# Antibody swaps against the UvrC GIY-YIG domain

The target is the GIY-YIG domain of UvrABC system protein C from Methanococcoides burtonii.

Target sequence: ELPGVYLMKDISDNIIYIGKAKSLKKRVSQYFQSSKNHSSKTRAMVRKIADVDYIVTESEVAALILEANLVKKNRPHYNI

Starting antibody Fv, with heavy and light chains each numbered sequentially: VH: EVQLVESGGGLIQPGGSLRLSCAASGLQFAFWAFHWVRQAPGKGLEWVSVLDLDDDTYYADSVKGRFTISRNNSKNTLYLQMNSLRAEDTAIYYCARILRTYNPSWGQGTLVTVSS VL: DIQMTQSPSSVSASVGDRVTITCRASQGIDDELAWYQQKPGKAPQLLIYAADLRGSGVPPRFSGSGSGTDFTLTITSLQPEDFASYYCQQFYNGDSFTFGGGTKVEIK

Computed backbone of the complex, before any changes:
Amino acid sequence: ELPGVYLMKDISDNIIYIGKAKSLKKRVSQYFQSSKNHSSKTRAMVRKIADVDYIVTESEVAALILEANLVKKNRPHYNI
Amino acid sequence: EVQLVESGGGLIQPGGSLRLSCAASGLQFAFWAFHWVRQAPGKGLEWVSVLDLDDDTYYADSVKGRFTISRNNSKNTLYLQMNSLRAEDTAIYYCARILRTYNPSWGQGTLVTVSS
Amino acid sequence: DIQMTQSPSSVSASVGDRVTITCRASQGIDDELAWYQQKPGKAPQLLIYAADLRGSGVPPRFSGSGSGTDFTLTITSLQPEDFASYYCQQFYNGDSFTFGGGTKVEIK
């Protein structure tokens, strides 16, 4: 699968979490598998997700840099 | 705007086969799960099948072994292959996209009638 | 399969009334439940997701509550456009997605 950055959005189109992955589809699907294995914080975030946008990057390094820049710009609620 | 448009419904005799299509636009198709849901005339909604984000498939007991859900990501199209059709499969078939419990988009449905 | 028992099957009500519809799951499903509105000849439309979150553009007179096995959809001041059928659907475990039997809300 493709490396990149994913942006999780709530019903109002606010970005609530930004993450990076070496395989975007696999990483995002893990959030939406059975909630039994999620921490309470992850469960609180996942229940609010109404859309996910993906940005494919050329490499994992590019994904890392892009994710850092987007987190700084957007300061999403669920990023530390 | 997200749009889902079902097609392929029609009249078929019992034991026959049909393939339904659901053409999707306005979304990153490969990154959504999709359902087929049906509704017999004058009856309630019945879940039929799901294709999840991992491309794993699940089916209602009433259709297991007879129906197959699949997709073609390059065509942004979801399919339902229906074999060994029975009169009780007569229904309007809807496709819907989902992200966990959030499923804001439904097609308008395609009618399948299974009758001699 | 998780069975969803929805009640009542129908209710007659007037504009302005408070209407309460319930769904009971045959096992705990946490908050993994949605509510839909369906008008005759139309596809269902999402009202509530994650048991208590309103879908886009859904008026605040619609509210969902509950977790575990018992869930409620409440319409606090029924409007003429609310006469429709309502369904719950469970999403627990990700391998079946059963609906409640439906509730028809009719004008008195």
């Amino acid at each position: 699968e493709l490396p990149g950055v994913y942006l999780m959005k709530d019903i109002s189109d606010n970005i609530i979490y930004i993450g990076k992955a070496k395989s975007l589809k696999k990483r995002v699907s893990q959030y939406f598998q059975s909630s039994k294995n999620h921490s309470s914080k992850t469960r609180a975030m996942v229940r609010k997700i109404a859309d996910v946008d993906y940005i494919v990057t050329e490499s994992e390094v590019a994904a890392l840099i892009l994710e850092a820049n987007l987190v700084k710009k957007n300061r999403p609620h669920y990023n530390i | 705007e997200v749009q889902l448009v079902e097609s392929g419904g029609g009249l078929i005799q019992p034991g026959g086969s049909l393939r339904l299509s659901c053409a999707a636009s306005g979304l990153q198709f490969a990154f959504w799960a999709f359902h087929w849901v049906r509704q017999a005339p004058g009856k309630g909604l019945e879940w039929v099948s799901v294709l999840d984000l991992d491309d794993d498939t699940y089916y209602a007991d009433s259709v297991k072994g007879r129906f197959t859900i699949s997709r073609n990501n390059s065509k942004n199209t979801l399919y339902l292959q229906m074999n060994s059709l029975r009169a009780e499969d007569t229904a309007i078939y809807y496709c819907a996209r989902i992200l966990r419990t959030y499923n804001p988009s439904w097609g308008q449905g395609t009618l399948v009638t299974v009758s001699s | 399969d998780i069975q969803m028992t929805q009640s009542p099957s129908s209710v007659s009500a007037s504009v302005g009334d408070r209407v309460t519809i319930t769904c009971r799951a045959s096992q705990g499903i946490d908050d993994e439940l949605a509510w839909y509105q369906q008008k005759p000849g139309k596809a269902p439309q999402l009202l509530i997701y994650a048991a208590d979150l309103r879908g886009s553009g859904v008026p605040p007179r619609f509210s969902g509550s509950g977790s575990g096995t018992d869930f409620t959809l409440t319409i606090t001041s029924l409007q003429p456009e609310d006469f429709a059928s309502y369904y719950c659907q469970q999403f627990y475990n990700g391998d079946s997605f059963t609906f409640g039997g439906g509730t028809k809300v009719e004008i008195k």

All structures here are modeled, so every effect on binding is a prediction rather than a measurement.

## Round 1

Problem: How do heavy Phe31Ile, light Leu53Glu and light Gly55Met together compare with the starting design, the first parent sequence?

Solution: They are predicted to be strongly deleterious. In the parent sequence, heavy Phe31 rests against target Lys25 and Tyr54, light Leu53 against target Arg47 and Lys48, and light Gly55 grazes target Ile11. The variant cannot be placed confidently, and no single swap can be blamed.

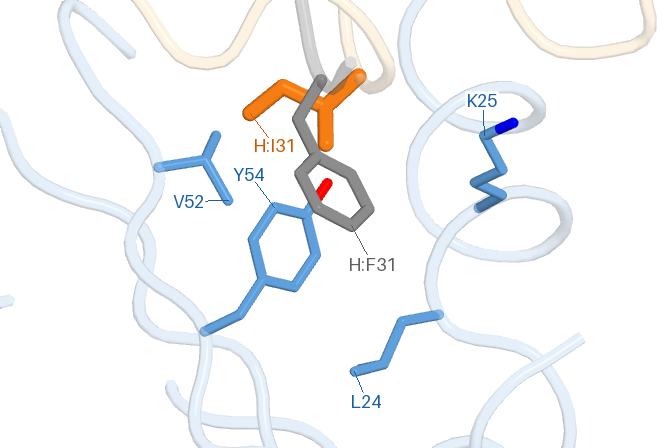
Heavy Phe31Ile near target Lys25 and Tyr54, with the old side chain gray, the new one orange and target residues blue. These views use one predicted model apiece and draw its polar contacts as dashes; the description keeps to bonds found in a majority of the models.

## Round 2

Problem: What does heavy Tyr102Arg do in CDR-H3?

Solution: It is predicted to impair binding. The tyrosine lies against target Ile11 and Ala50, while the arginine variant has no reliable pose. In this setting, a flexible, charged side chain may replace that nonpolar contact poorly.

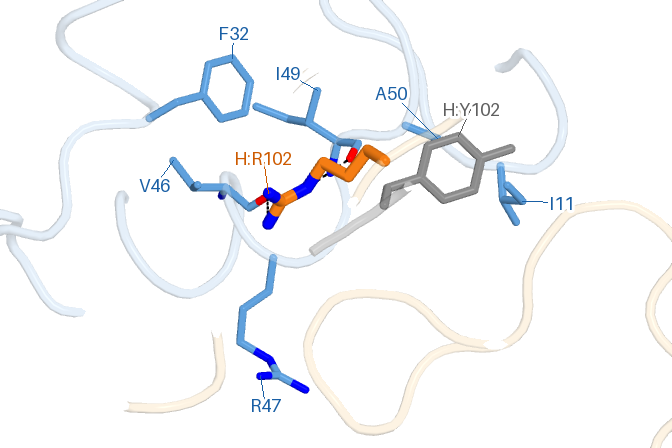
Heavy Tyr102Arg near target Ile11 and Ala50.

## Round 3

Problem: What follows from heavy Asp55Leu in CDR-H2?

Solution: The variant is expected to be a much weaker binder. Asp55 forms a salt bridge with target Lys25, which leucine cannot do. Losing that charge pair may explain why the model finds no convincing placement.

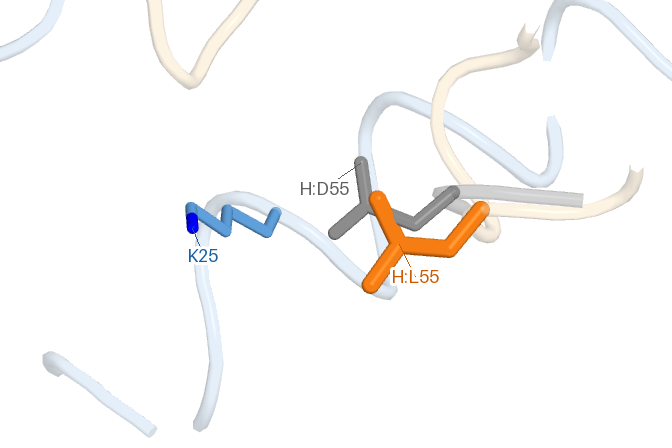
Heavy Asp55Leu beside target Lys25.

## Round 4

Problem: How does light Asp52Arg fare in CDR-L2?

Solution: It is predicted to impair binding severely. The aspartate pairs with Arg47 on a target helix. Reversing the charge probably turns attraction into repulsion, although the variant's pose is too uncertain to show this.

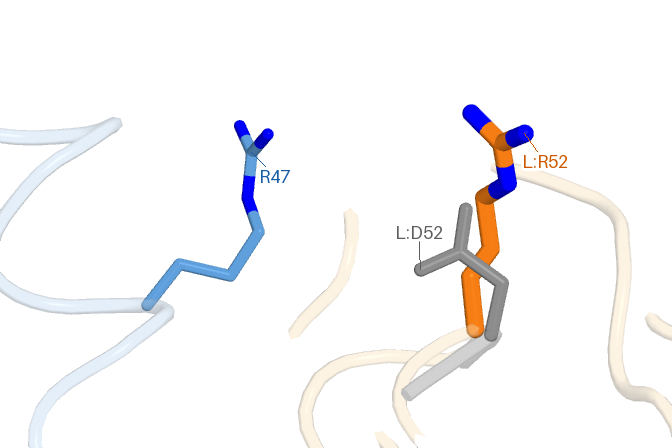
Light Asp52Arg beside target Arg47.

## Round 5

Problem: What is the joint effect of heavy Phe31Ile, light Glu32Leu and light Asn93Glu?

Solution: A much weaker binder is expected, with no dependable pose. The swaps remove the heavy Phe31 ring from target Lys25 and Tyr54, and replace light Glu32 and Asn93, which hydrogen bond to target Ser35 and Lys36, respectively. Phe31Ile recurs from round 1, but is never tested alone.

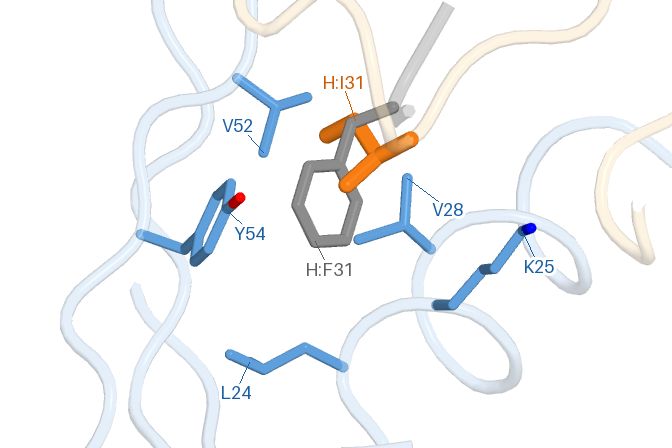
Heavy Phe31Ile near target Leu24, Lys25 and Tyr54.

## Round 6

Problem: What happens with heavy Arg100Phe in CDR-H3?

Solution: This swap is predicted to be highly deleterious. Arg100 lies along target Phe32 and Val46. Those nonpolar neighbors might seem to suit a ring, yet no trustworthy pose emerges, suggesting that flexibility or positive charge matters here.

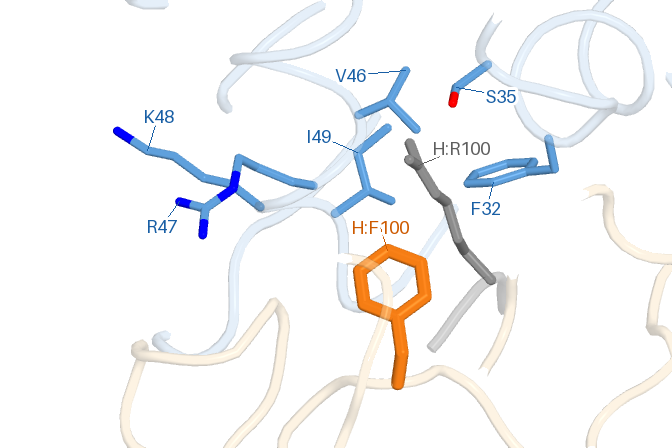
Heavy Arg100Phe near target Phe32 and Val46, with the variant laid onto the earlier design's pose.

## Round 7

Problem: How does light Leu53Gln change the prediction?

Solution: It is predicted to impair binding greatly, leaving the pose unresolved. This CDR-L2 leucine leans on target Arg47 and Lys48. Both have long hydrocarbon stems, which plausibly suit leucine better than polar glutamine, or the glutamate of round 1.

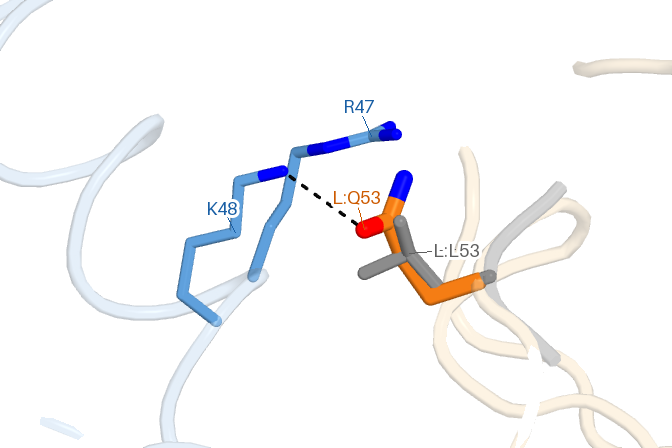
Light Leu53Gln beside target Arg47 and Lys48.

## Round 8

Problem: What does heavy Leu99Lys do in CDR-H3?

Solution: The result is expected to be a far weaker binder. Leu99 nestles against target Phe32 and Asp51. Lysine could in principle pair with the aspartate, but the variant has no reliable placement, so nonpolar packing seems to matter more.

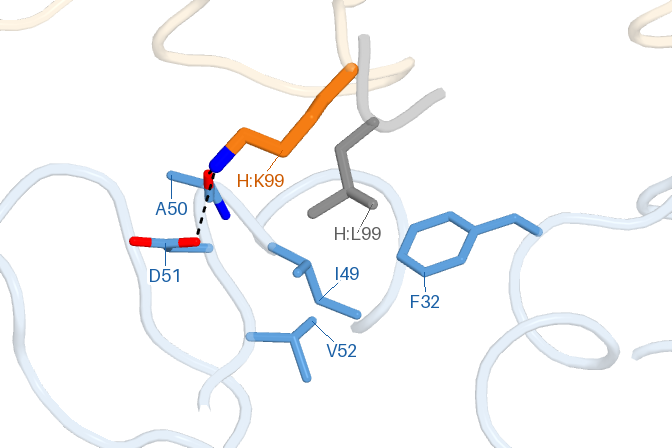
Heavy Leu99Lys near target Phe32 and Asp51.

## Round 9

Problem: How do heavy Leu53Phe, heavy Leu99Asn and light Tyr92Val perform together?

Solution: The combination is predicted to be strongly deleterious. Originally, heavy Leu53 touches target Ser29 and Phe32, heavy Leu99 meets target Phe32 and Asp51, and light Tyr92 rests on target Lys36. Disturbing Phe32's neighbors may be costly, but the variant's uncertain pose leaves the cause open.

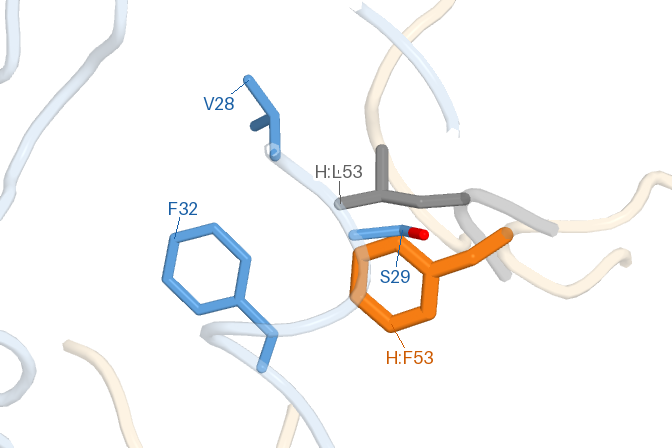
Heavy Leu53Phe near target Val28, Ser29 and Phe32.

## Round 10

Problem: What comes of heavy Leu53Asn, light Asp52Trp and light Arg54Val?

Solution: Together they are predicted to impair binding sharply, and no credible pose results. Heavy Leu53 turns polar beside target Ser29 and Phe32, light Asp52 loses the charge that pairs with target Arg47, and light Arg54, which only brushes target Ile11, shrinks. Their separate effects are unknown.

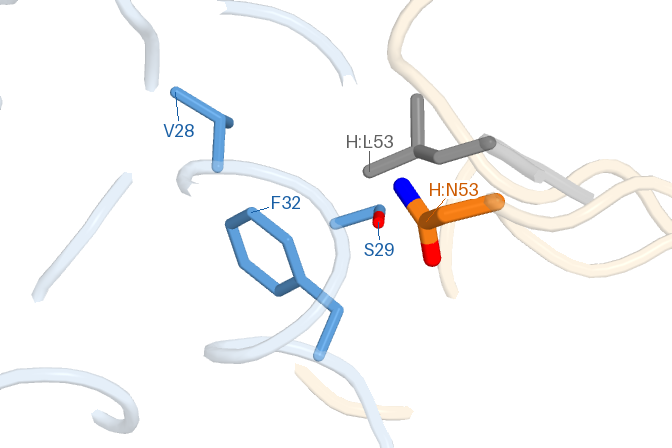
Heavy Leu53Asn near target Val28, Ser29 and Phe32.

## Round 11

Problem: What is the effect of heavy Asp54Glu in CDR-H2?

Solution: It is predicted to be beneficial. Aspartate hydrogen bonds to target Ser29 and Gln33, whereas the longer glutamate packs against Ser29. Heavy Trp32 gains contact with target Asp51, while the salt bridge from heavy Asp55 to target Lys25 disappears. The extra length may allow a better overall fit, though this mixed exchange does not clearly explain the gain. Glu54 joins the parent sequence.

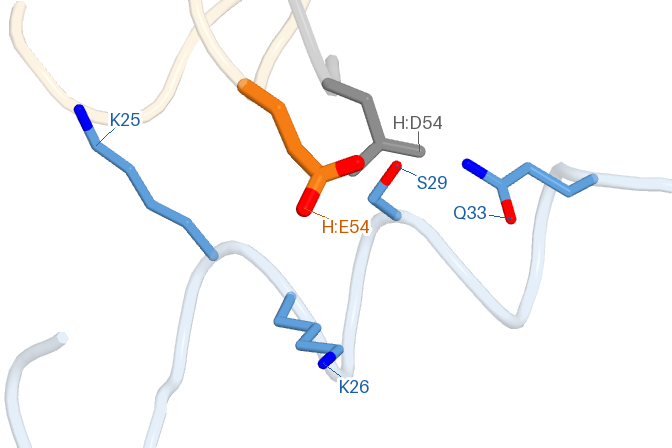
Heavy Asp54Glu near target Lys25, Ser29 and Gln33.

## Round 12

Problem: How does heavy Thr101Pro in CDR-H3 compare with the parent sequence?

Solution: A weaker binder is expected. Neither residue touches the target consistently. Heavy Phe31 gains a backbone hydrogen bond to target Tyr54, and heavy Asp55 and Arg97 gain salt bridges to target Lys25 and Asp51, respectively. These gains do not explain the decline; proline may constrain the loop unfavorably.

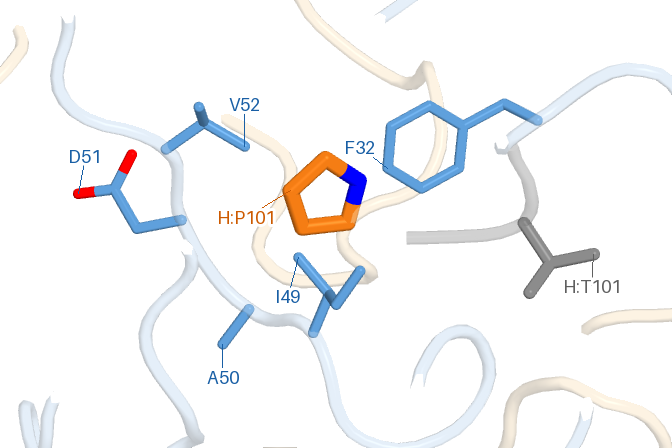
Heavy Thr101Pro near target Phe32 and Asp51, with the old binder laid onto the new pose.

## Round 13

Problem: What does light Asp31Asn do in CDR-L1?

Solution: It is predicted to be markedly deleterious. Asparagine still touches target Arg47 but cannot keep aspartate's salt bridge. Heavy Leu99 also leaves target Asp51, although heavy Trp32 reaches target Val52 and heavy Asp55 pairs with target Lys25. Because the swap nearly preserves shape, the lost charge is the likely cause.

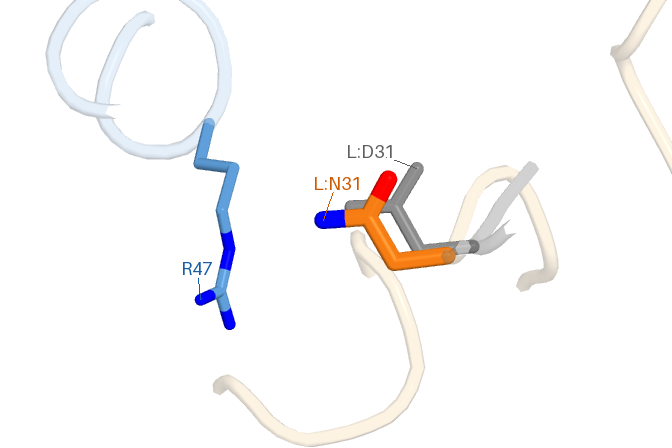
Light Asp31Asn beside target Arg47.

## Round 14

Problem: What follows from heavy Arg100Lys?

Solution: This swap is predicted to improve binding. Lysine lies against target Phe32 and Val46 just as arginine does, so the contacts do not explain the gain. Unlike the phenylalanine of round 6, it stays flexible and positive, and its smaller tip may fit more easily. Lys100 is carried forward with Glu54.

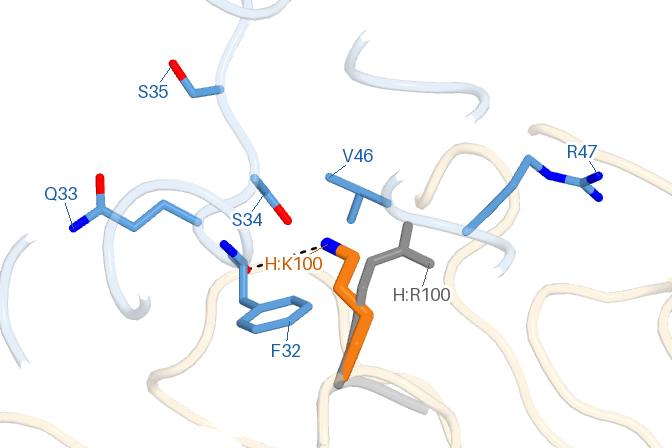
Heavy Arg100Lys near target Phe32 and Val46.

## Round 15

Problem: How do heavy Thr101Pro, light Tyr92Lys and light Phe97Tyr fare together?

Solution: The variant is expected to be a much weaker binder. Light position 92 only skims target Ser34 before and after, and light position 97 makes no lasting contact. Heavy Pro101 now meets target Phe32, and heavy Asn103 meets target Ala50. However, heavy Leu99, Lys100 and Tyr102 lose contact with target Asp51, Val46 and Ile11, respectively, suggesting a shifted CDR-H3.

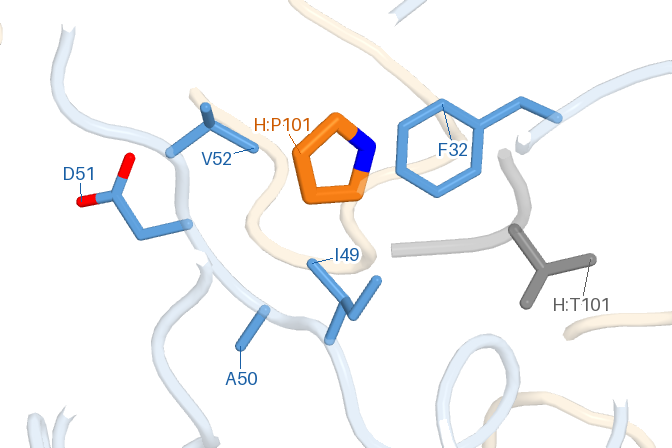
Heavy Thr101Pro near target Phe32 and Ala50, with the old binder laid onto the new pose.

## Round 16

Problem: What does heavy Thr101Pro do alone, now that the parent sequence carries heavy Lys100?

Solution: It is predicted to impair binding substantially. Threonine has no steady contact, and proline merely grazes target Val46, Arg47 and Ile49. Heavy Arg97 gains a salt bridge to target Asp51, but heavy Lys100, heavy Tyr102 and light Leu53 slip off target Val46, Ile11 and Lys48, respectively. Proline's rigid backbone probably displaces its neighbors and could account for much of round 15.

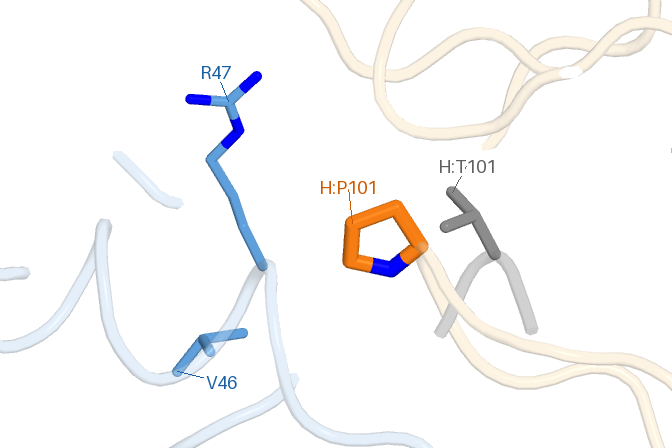
Heavy Thr101Pro near target Val46 and Arg47.

## Round 17

Problem: What is the combined effect of heavy Trp32Ser, heavy Tyr102Arg and light Tyr92Lys?

Solution: The set is predicted to be beneficial and enters the parent sequence. Heavy Ser32 gives up tryptophan's contact with target Asp51, which now forms a salt bridge with heavy Arg97 and a hydrogen bond with heavy Asn103. Heavy Arg102 trades tyrosine's contacts with target Ile11 and Ala50 for packing on Phe32, Ile49 and Ala50, and hydrogen bonds to the backbone of Val46 and Ile49. Light Lys92 hydrogen bonds to target Ser34, which tyrosine only brushed. Meanwhile, heavy Lys100, light Ala50 and light Leu53 lose packing on target Val46, Arg47 and Lys48, respectively.

Arginine is well suited to donating hydrogen bonds to backbone carbonyls, yet Tyr102Arg alone is predicted to be deleterious in round 2. Removing the bulky tryptophan, or the earlier swaps, may let the loop settle differently. No swap can take sole credit.

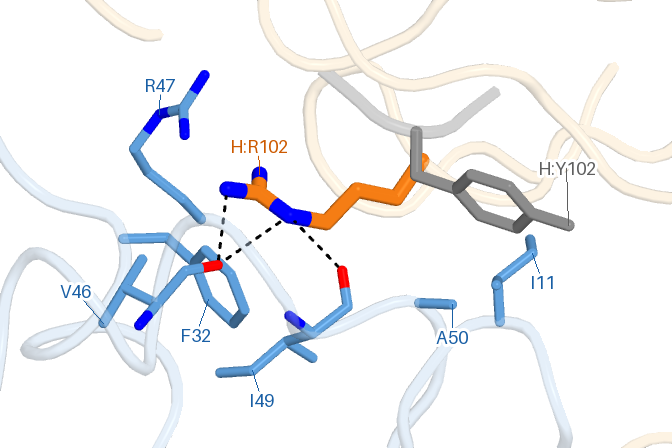
Heavy Tyr102Arg near target Phe32, Val46, Ile49 and Ala50.

## Round 18

Problem: How does heavy Leu99Asp affect the parent sequence?

Solution: It is predicted to be severely deleterious. Leucine packs against target Phe32 and Asp51, while aspartate keeps no steady contact. Heavy Arg102 leaves Phe32 to pair with Asp51, and heavy Thr101 moves onto Phe32. The salt bridges from heavy Asp55 to target Lys25 and heavy Arg97 to target Asp51 vanish. Charge repulsion may contribute, but since lysine also fares badly here, lost nonpolar packing is the likelier shared cause.

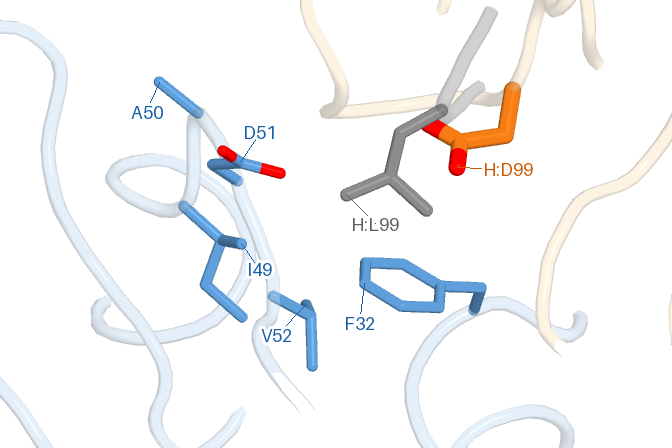
Heavy Leu99Asp near target Phe32 and Asp51.

## The resulting design

The best design comes from round 17 and carries heavy Trp32Ser, Asp54Glu, Arg100Lys and Tyr102Arg, plus light Tyr92Lys. It is expected to be a far stronger binder than the starting design, and its interface is modeled with confidence.

Final sequence: VH: EVQLVESGGGLIQPGGSLRLSCAASGLQFAFSAFHWVRQAPGKGLEWVSVLDLEDDTYYADSVKGRFTISRNNSKNTLYLQMNSLRAEDTAIYYCARILKTRNPSWGQGTLVTVSS VL: DIQMTQSPSSVSASVGDRVTITCRASQGIDDELAWYQQKPGKAPQLLIYAADLRGSGVPPRFSGSGSGTDFTLTITSLQPEDFASYYCQQFKNGDSFTFGGGTKVEIK

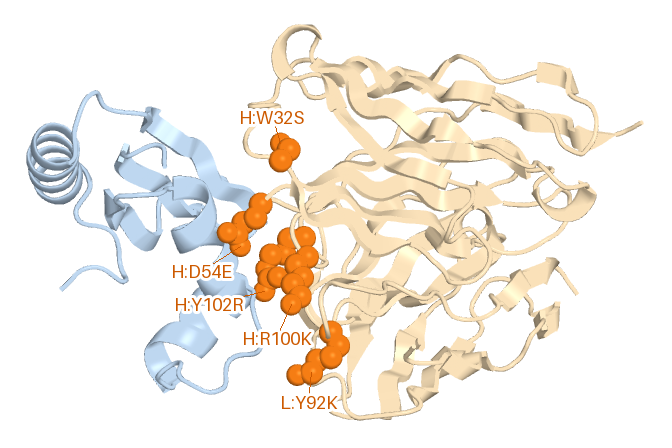
The final complex, with the target pale blue, the binder pale orange and side chains that differ from the start as orange spheres.

## What this target wants

Around target Phe32 and Asp51, the predictions favor nonpolar leucine at heavy 99 and flexible, positive lysine at heavy 100. Heavy Arg97 and Asn103 supply polar partners for Asp51. Heavy Arg102, reaching the target backbone, and light Lys92, reaching target Ser34, are supported only together with heavy Ser32.

Near the target's basic residues, the predictions favor acids: light Asp31 and Asp52 for Arg47, and heavy Asp55 for Lys25. The helix bearing Lys25 also meets heavy Phe31, Leu53 and Glu54. Glutamate is preferred to aspartate at heavy 54, while the other positions are varied only in combinations.

The predictions argue against neutralizing or reversing those acids, placing a charge at heavy 99, phenylalanine at heavy 100 or proline at heavy 101, and making light Leu53 polar.